Designing a minibinder against the bacterial enamine deaminase RidA

Target sequence (RidA, YjgF/YER057c/UK114 family): MKEKKWVFSGTSLESAYGYSRAIRQGDRIVVSGCAPIEADGSSRPDAAGQAARCFEIIRQAITDLGGRTDDIIRTRLYLTSRDDLDAVMRVHKEWVGEAKPTCSAIIAELARPEWKVEIEAEAVCIPE

Starting minibinder sequence: NNAFEFLYSPEFMKYENLLVRRLQEKGLSQERMQEVSQEFAERARGMSPEEMKALVKELAAAQ

This is the structural model for those sequences.
Amino acid sequence: MKEKKWVFSGTSLESAYGYSRAIRQGDRIVVSGCAPIEADGSSRPDAAGQAARCFEIIRQAITDLGGRTDDIIRTRLYLTSRDDLDAVMRVHKEWVGEAKPTCSAIIAELARPEWKVEIEAEAVCIPE
Amino acid sequence: NNAFEFLYSPEFMKYENLLVRRLQEKGLSQERMQEVSQEFAERARGMSPEEMKALVKELAAAQ
């Protein structure tokens, strides 16, 4: 039986609405959509900086569950503007381009007006 | 106004993030950190930034 392991950001939002930052079960890791929230609660002004922050959070969650960014097999990017797509996708290449994950980019509103991008990921770890 | 807007406000997130970092440094389990963060959120409503900062210090020291 495959043990299910959770990673929580530690924030009250997760307990208030019943979700986690990431889950691992067996070799599979799934990561919730990560908003580009800095330590001080702010977000960087540009979409590329926000995308990098989303990937920092994703990497930490995967690492906490014993995975690596090279294990990522799927990314989904939610952007508020088509004008930001090239900049965000360049960051995507920088952070996960070695893994060559499947990728979707969607234009949608996000929960806060200052957020320009949110990113979720899925990974499958290679057994030793 | 509503709980979602408060918990996602930049000022609240600033001090909640500071609290979480201090709890991680003390080596609390994920379950215990969630409990302490939940207490912070319940007590922080209506507080000034200075009061929230003091509450972070109080809760972290109690662990």
């Amino acid at each position: 039986m495959k043990e299910k392991k959770w990673v929580f950001s530690g924030t009250s939002l997760e307990s208030a609405y019943g979700y986690s930052r990431a889950i691992r079960q067996g070799d599979r890791i799934v990561v919730s959509g990560c908003a580009p929230i800095e330590a001080d609660g702010s977000s960087r002004p540009d979409a590329a900086g926000q995308a990098a922050r989303c990937f920092e959070i994703i990497r930490q969650a995967i690492t906490d569950l014993g995975g690596r960014t090279d294990d990522i097999i799927r990314t989904r990017l939610y952007l508020t503007s088509r004008d930001d797509l090239d900049a965000v996708m360049r960051v995507h290449k920088e952070w996960v381009g070695e893994a060559k994950p499947t990728c979707s980019a969607i234009i949608a509103e996000l929960a806060r007006p200052e957020w320009k991008v949110e990113i979720e990921a899925e990974a499958v770890c290679i057994p030793e | 106004n509503n709980a979602f807007e408060f918990l996602y406000s930049p000022e609240f997130m600033k001090y909640e993030n500071l609290l979480v970092r201090r709890l991680q440094e003390k080596g609390l389990s994920q379950e215990r950190m969630q409990e302490v963060s939940q207490e912070f959120a319940e007590r922080a409503r209506g507080m000034s930034p200075e009061e929230m900062k003091a509450l972070v210090k109080e809760l972290a020291a109690a662990q």

Every structure and binding outcome here comes from computation, not from measurement.

Q: How does the starting binder respond to Phe4Leu + Glu16Arg + Gln30Ile + Gln34Leu?

A: Predicted binding is much weaker, and the variant cannot be placed reliably on the target. Originally, binder Phe4 rests against target Tyr17 and Ala111, Glu16 hydrogen-bonds to target Ser12, and both glutamines lie against target Phe8, with Gln30 also bonding to the backbone there. Reversing a charge and removing hydrogen-bonding groups are plausible costs, but no single substitution can be blamed.

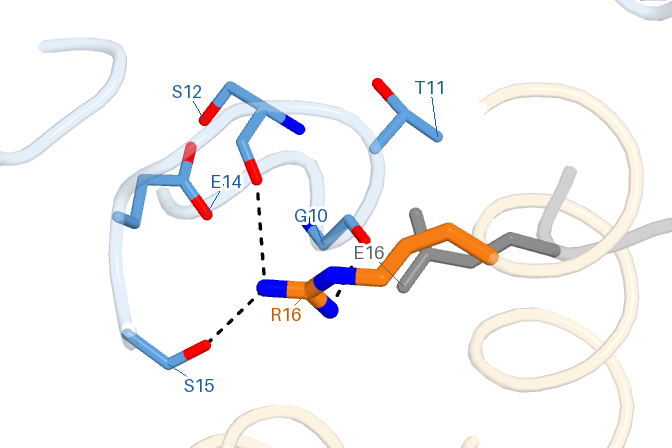
Glu16Arg near target Gly10, Thr11, Ser12, Glu14 and Ser15, with the old side chain gray, the new one orange and target residues blue. These views use one predicted model apiece and draw its polar contacts as dashes; the text goes by what most predictions agree on, which may be fewer bonds.

Q: What does Leu7Ile + Ser37Ala do to the starting design?

A: It is predicted to impair binding. In the binder's first helix, Ile7 meets target Leu13 as leucine did. In the third, Ala37 lacks the hydroxyl of serine and loses the hydrogen bond to the backbone of target Gly10. That is the likelier cost, though the two changes are not separated.

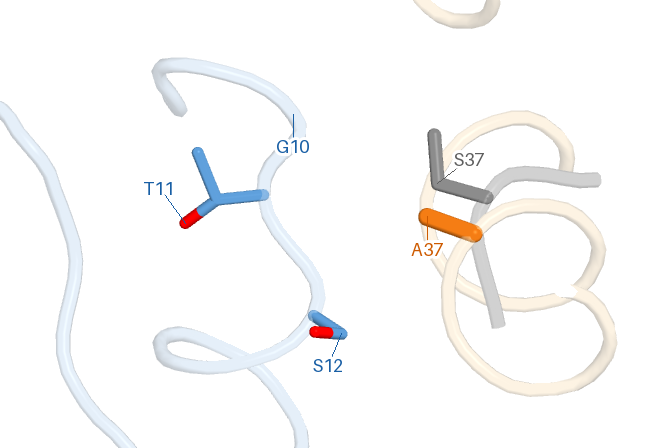
Ser37Ala beside target Gly10, Thr11 and Ser12.

Q: How does Asn17Tyr, in the binder's second helix, compare?

A: Predicted binding is essentially unchanged. Asparagine hydrogen-bonds to the backbone of target Glu38 and Ala39, whereas the larger tyrosine lies against target Thr11, Ile37 and Gly41. Binder Lys14 also loses touch with target Asp40. The gains and losses seem to cancel, and the starting design stays.

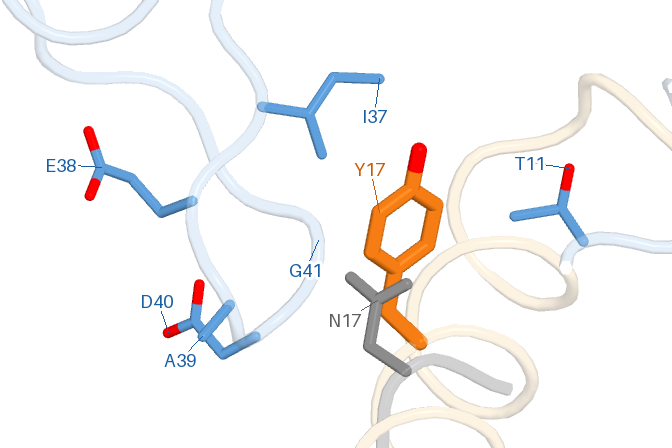
Asn17Tyr among target Thr11 and Ile37 to Gly41.

Q: What follows from Met13Glu + Glu16Ser in the same helix?

A: Predicted affinity is far lower, with no dependable model of the complex. Binder Met13 normally covers target Ile37, a hydrophobic partner poorly suited to a charged glutamate. Serine at 16 may be too short to keep the bonds to target Ser12. Either could account for the loss.

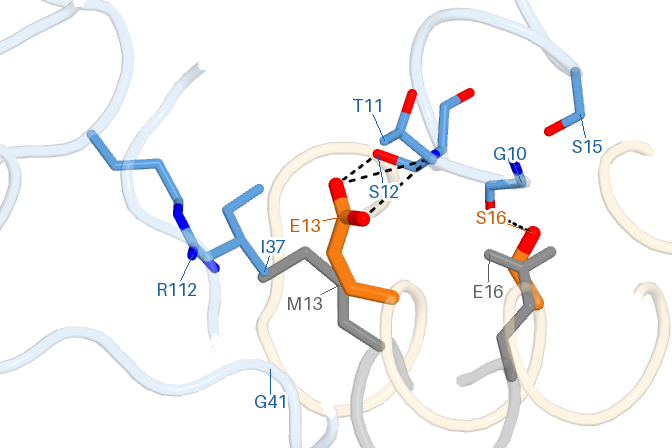
Glu16Ser and Met13Glu with target residues including Ser12 and Ile37.

Q: How does Pro10Ala + Met13Glu + Gln30Pro + Ser37Ala fare?

A: This variant is expected to be a much weaker binder, and its position on the target is uncertain. Binder Pro10 only grazes the target, but the other substitutions remove the methionine over target Ile37 and the side chains that bond to the backbone of target Trp6, Phe8 and Gly10. Proline at 30 may also disturb the third helix.

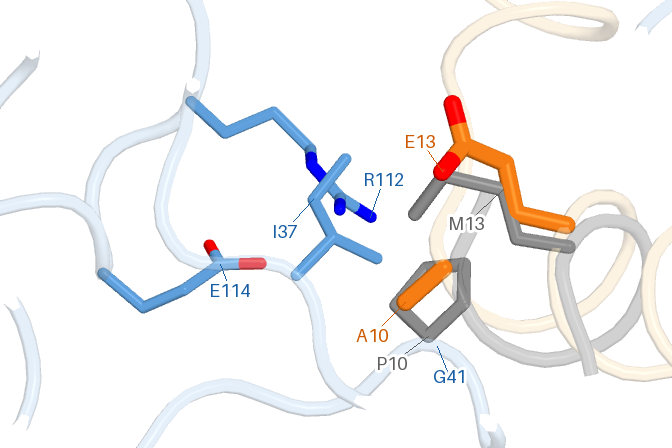
Pro10Ala and Met13Glu near target Ile37, Gly41, Arg112 and Glu114.

Q: What is the effect of Phe12Trp + Glu16Ala?

A: Predicted binding is greatly reduced, again without a trustworthy complex. Binder Phe12 only brushes target Ser12, while Glu16 bonds to both its side chain and backbone, which alanine's methyl group cannot do. Arginine, serine and alanine at 16 all accompany large losses, suggesting that the glutamate matters, although none is tested alone.

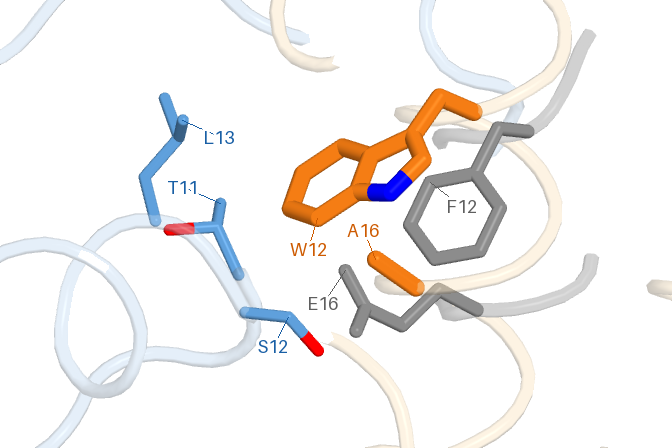
Glu16Ala and Phe12Trp beside target Thr11, Ser12 and Leu13.

Q: What happens with Phe4Met + Ser37Thr?

A: Predicted affinity is higher, making this the best design so far. Binder Met4 keeps the contact with target Tyr17 but gives up Ala111. Thr37 preserves the hydrogen bond to target Gly10 and adds a methyl group. A flexible methionine or a fuller threonine may fit better, but the contacts do not explain the gain.

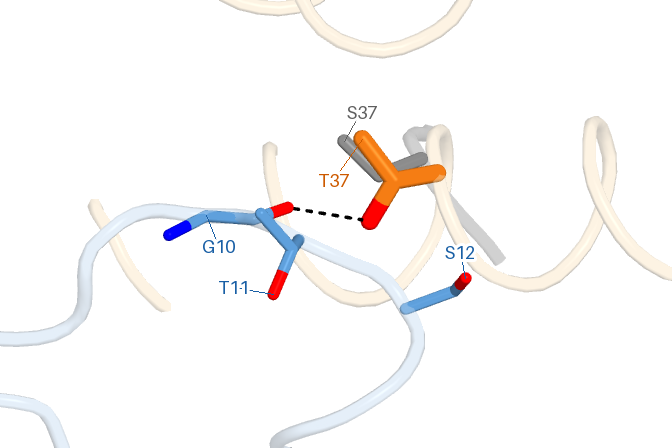
Ser37Thr next to target Gly10, Thr11 and Ser12.

Q: With both carried forward, what does Ala3Ile do in the first helix?

A: It leaves predicted binding about the same. Like alanine, isoleucine only skims target Tyr17, so the extra bulk apparently finds little to cover. The substitution is not kept.

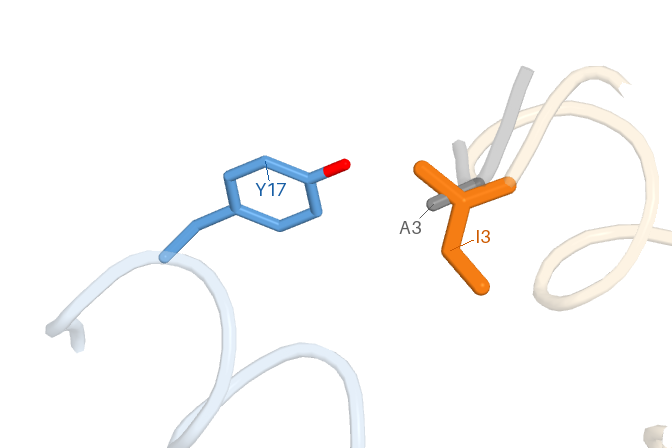
Ala3Ile near target Tyr17.

Q: How does Gln34Lys, in the third helix, compare with the best design so far?

A: Predicted binding is weaker. Lysine still lies along target Phe8, but elsewhere binder Met13 loses target Ile37 and binder Asn17 loses its backbone bond to target Ala39. The longer, charged side chain may shift how the binder sits, and Gln34 stays.

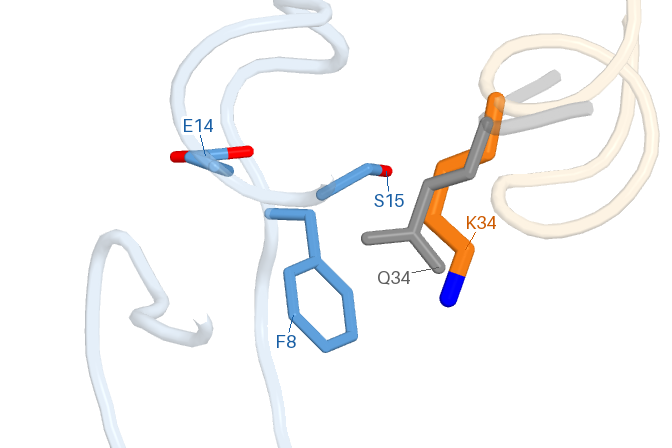
Gln34Lys with target Phe8, Glu14 and Ser15.

Q: What about Val20Ile in the second helix?

A: This substitution is predicted to improve binding and is carried forward. Valine touches target Gly10, while isoleucine, one carbon larger, reaches Thr11 as well. Glycine has no side chain and leaves the loop's backbone exposed, so a slightly larger hydrophobic residue probably covers it more closely.

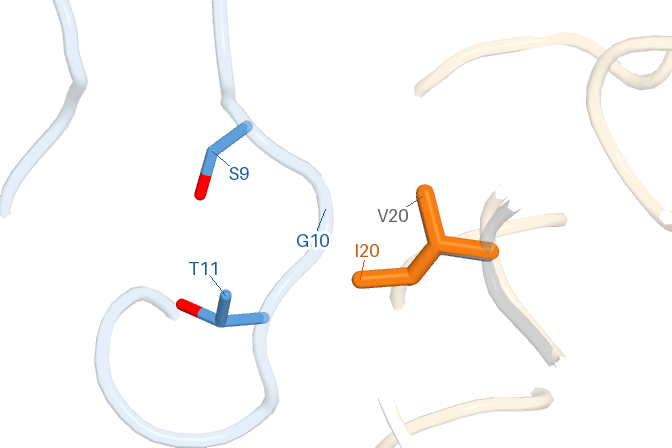
Val20Ile beside target Ser9, Gly10 and Thr11.

Q: What comes of adding Ala3Leu + Asn17Tyr?

A: Predicted binding is improved, and both join the best design so far. Binder Leu3 only grazes target Ala16 and Tyr17. The binder's own Tyr17 again trades backbone hydrogen bonds for contact with target Thr11, Ile37 and Gly41. Binder Leu7 now reaches target Ser12, Gln30 reaches Val7, and Tyr8 gains a backbone hydrogen bond with Arg112, while binder Met13 and Lys14 lose target Gly41 and Asp40. Asn17Tyr alone was neutral earlier, so the gain may depend on Leu3 or on the substitutions adopted since.

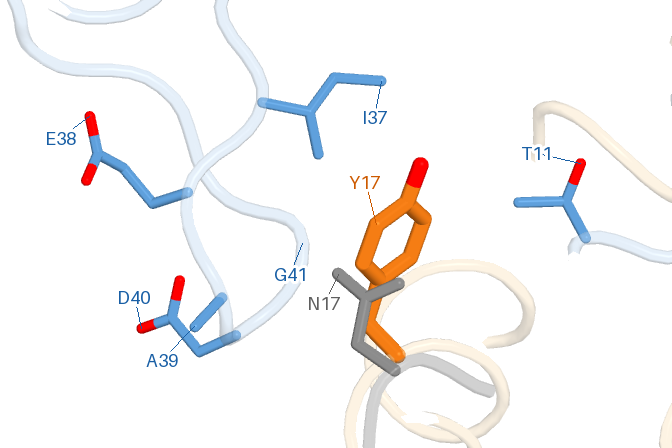
Asn17Tyr with target Thr11 and the Ile37 to Gly41 loop.

Q: How does the design respond to Pro10Ser + Gln30Val?

A: Predicted affinity is lower. Binder Ser10 hydrogen-bonds to target Arg112, which proline had leaned against. Val30 still touches target Phe8 but loses Val7 and the bonds to the backbone of Trp6 and Phe8, and binder Thr37 sits less snugly on target Gly10. Losing the glutamine's amide may outweigh the new bond, though the serine could also contribute.

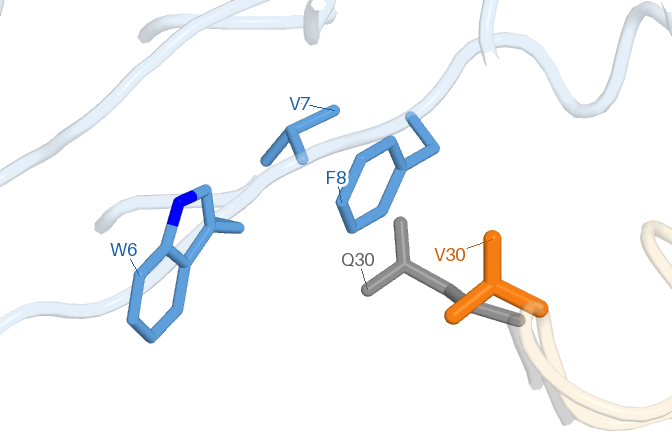
Gln30Val beside target Trp6, Val7 and Phe8.

Q: What does Met13Leu + Glu16Lys + Tyr17Ala + Leu18Phe do in the second helix?

A: Predicted binding is far weaker, and no reliable binding arrangement emerges. Binder Leu18 is peripheral, but Met13 and Tyr17 both cover target Ile37, and Glu16 holds target Ser12. Alanine removes the ring, and lysine cannot accept hydrogen bonds as glutamate does. The result fits the earlier losses involving position 16 without isolating it.

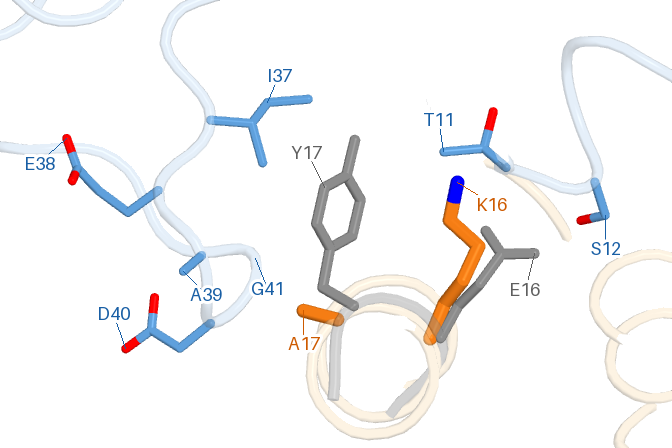
Tyr17Ala and Glu16Lys laid onto the earlier design's pose, near target Thr11, Ser12 and Ile37 to Gly41.

Q: How does Gln24Lys + Gln34Leu + Pro49Ala + Lys57Glu fare?

A: The variant is expected to be a stronger binder and becomes the best design so far. Binder Leu34 keeps target Phe8 and adds Gly10, a sensible setting for a hydrophobic side chain. Position 24 in the second helix and positions 49 and 57 in the fourth make no lasting target contact before or after. Leucine is thus the likeliest contributor, though the others could act through the binder's fold or charge. Its presence in the first variant shows how a combination can hide an acceptable substitution.

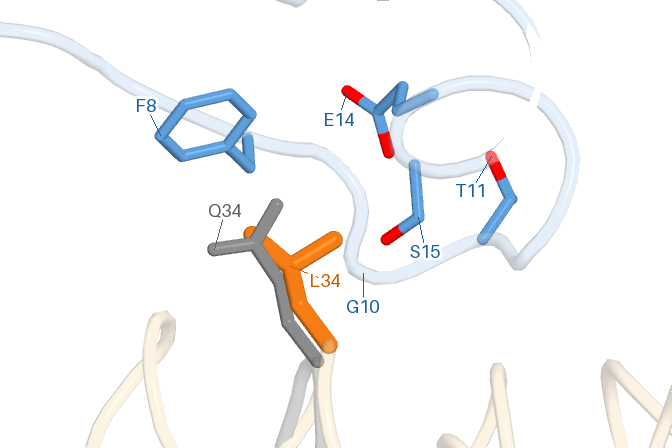
Gln34Leu with target Phe8, Gly10, Thr11, Glu14 and Ser15.

Q: What happens when Met4Phe + Thr37Ser restores two starting residues?

A: Predicted binding is reduced. Binder Phe4 makes the same contacts as methionine, with target Leu13 and Tyr17. Ser37 keeps the bond to target Gly10 and adds one to the Ser12 backbone, but loses threonine's close fit against Gly10. That fit may matter more than the added bond. Met4 and Thr37 are again favored as a pair and remain.

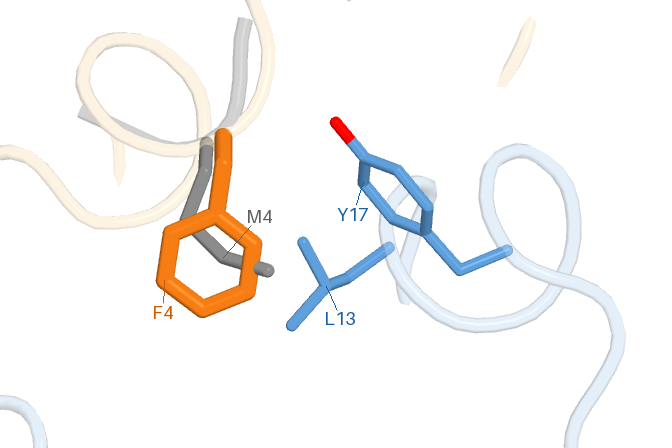
Met4Phe beside target Leu13 and Tyr17.

Q: What is the result of Ser9Asn + Ile20Trp?

A: Predicted affinity is much lower. Binder position 9, in a loop, loses only a faint contact with target Arg112. Trp20 spreads over target Phe8, Ser9 and Gly10 but leaves Thr11. Binder Met4 loses target Leu13, and binder Tyr17 loses target Thr11 and Ile37. New contacts, including a salt bridge from binder Lys24 to target Asp64, do not compensate. Tryptophan is probably too bulky here and displaces the binder.

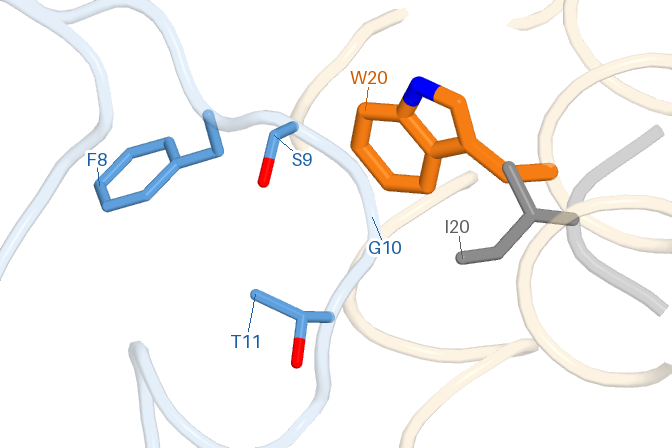
Ile20Trp with target Phe8 to Thr11.

Q: How does Leu7Phe + Tyr17Pro compare?

A: The pair is predicted to impair binding. Binder Phe7 extends its contacts from target Ser12 and Leu13 to Ala16 and Tyr17, and binder Thr37 gains target Ser12. However, Pro17 gives up tyrosine's broad contact with target Thr11 and the Ile37 loop, and may kink the second helix. Binder Met4 also loses its backbone bond with target Tyr17, and Pro10 leaves target Arg112. Proline is the likelier cause, but Phe7 is untested alone.

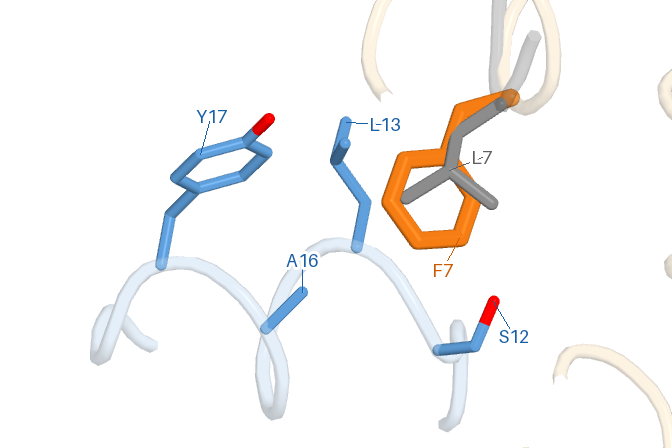
Leu7Phe with target Ser12, Leu13, Ala16 and Tyr17.

The best design overall carries Ala3Leu + Phe4Met + Asn17Tyr + Val20Ile + Gln24Lys + Gln34Leu + Ser37Thr + Pro49Ala + Lys57Glu. Its predicted binding is far stronger than that of the starting design, and its interface is modelled with confidence.

Final sequence: NNLMEFLYSPEFMKYEYLLIRRLKEKGLSQERMLEVTQEFAERARGMSAEEMKALVEELAAAQ

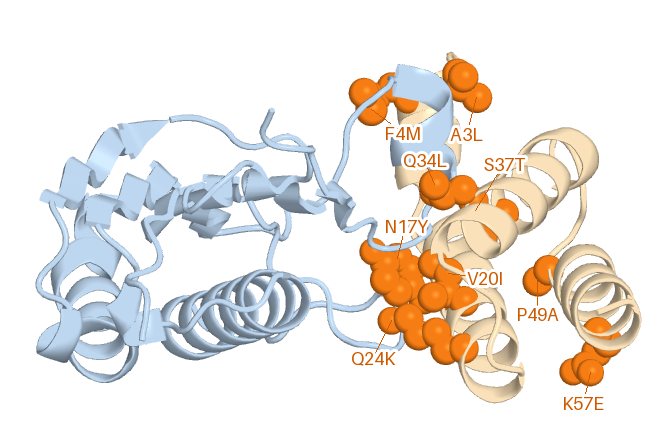
The final complex, with the target pale blue, the binder pale orange and side chains that differ from the start as orange spheres.

The predictions favor a binder that grips the target's stretch from Trp6 to Ser12 with hydrogen bonds, largely to its backbone. That means glutamate at binder position 16 for target Ser12, glutamine at 30 for target Trp6 and Phe8, and a hydroxyl at 37 for target Gly10, with threonine preferred when paired with Met4.

Around these, the predictions favor moderately sized hydrophobic side chains: binder Ile20 over target Gly10 and Thr11, Leu34 against target Phe8, and Met4 and Leu7 on target Leu13. Binder Met13 and Tyr17 cover target Ile37, while binder Tyr8, never varied, spans target Leu13, Ala111, Arg112 and Trp115.

The predictions argue against lysine at binder position 34 and, from combined substitutions only, against replacing Glu16 or Gln30, removing the hydroxyl at 37, or placing glutamate at 13, tryptophan at 20 or proline at 17 or 30.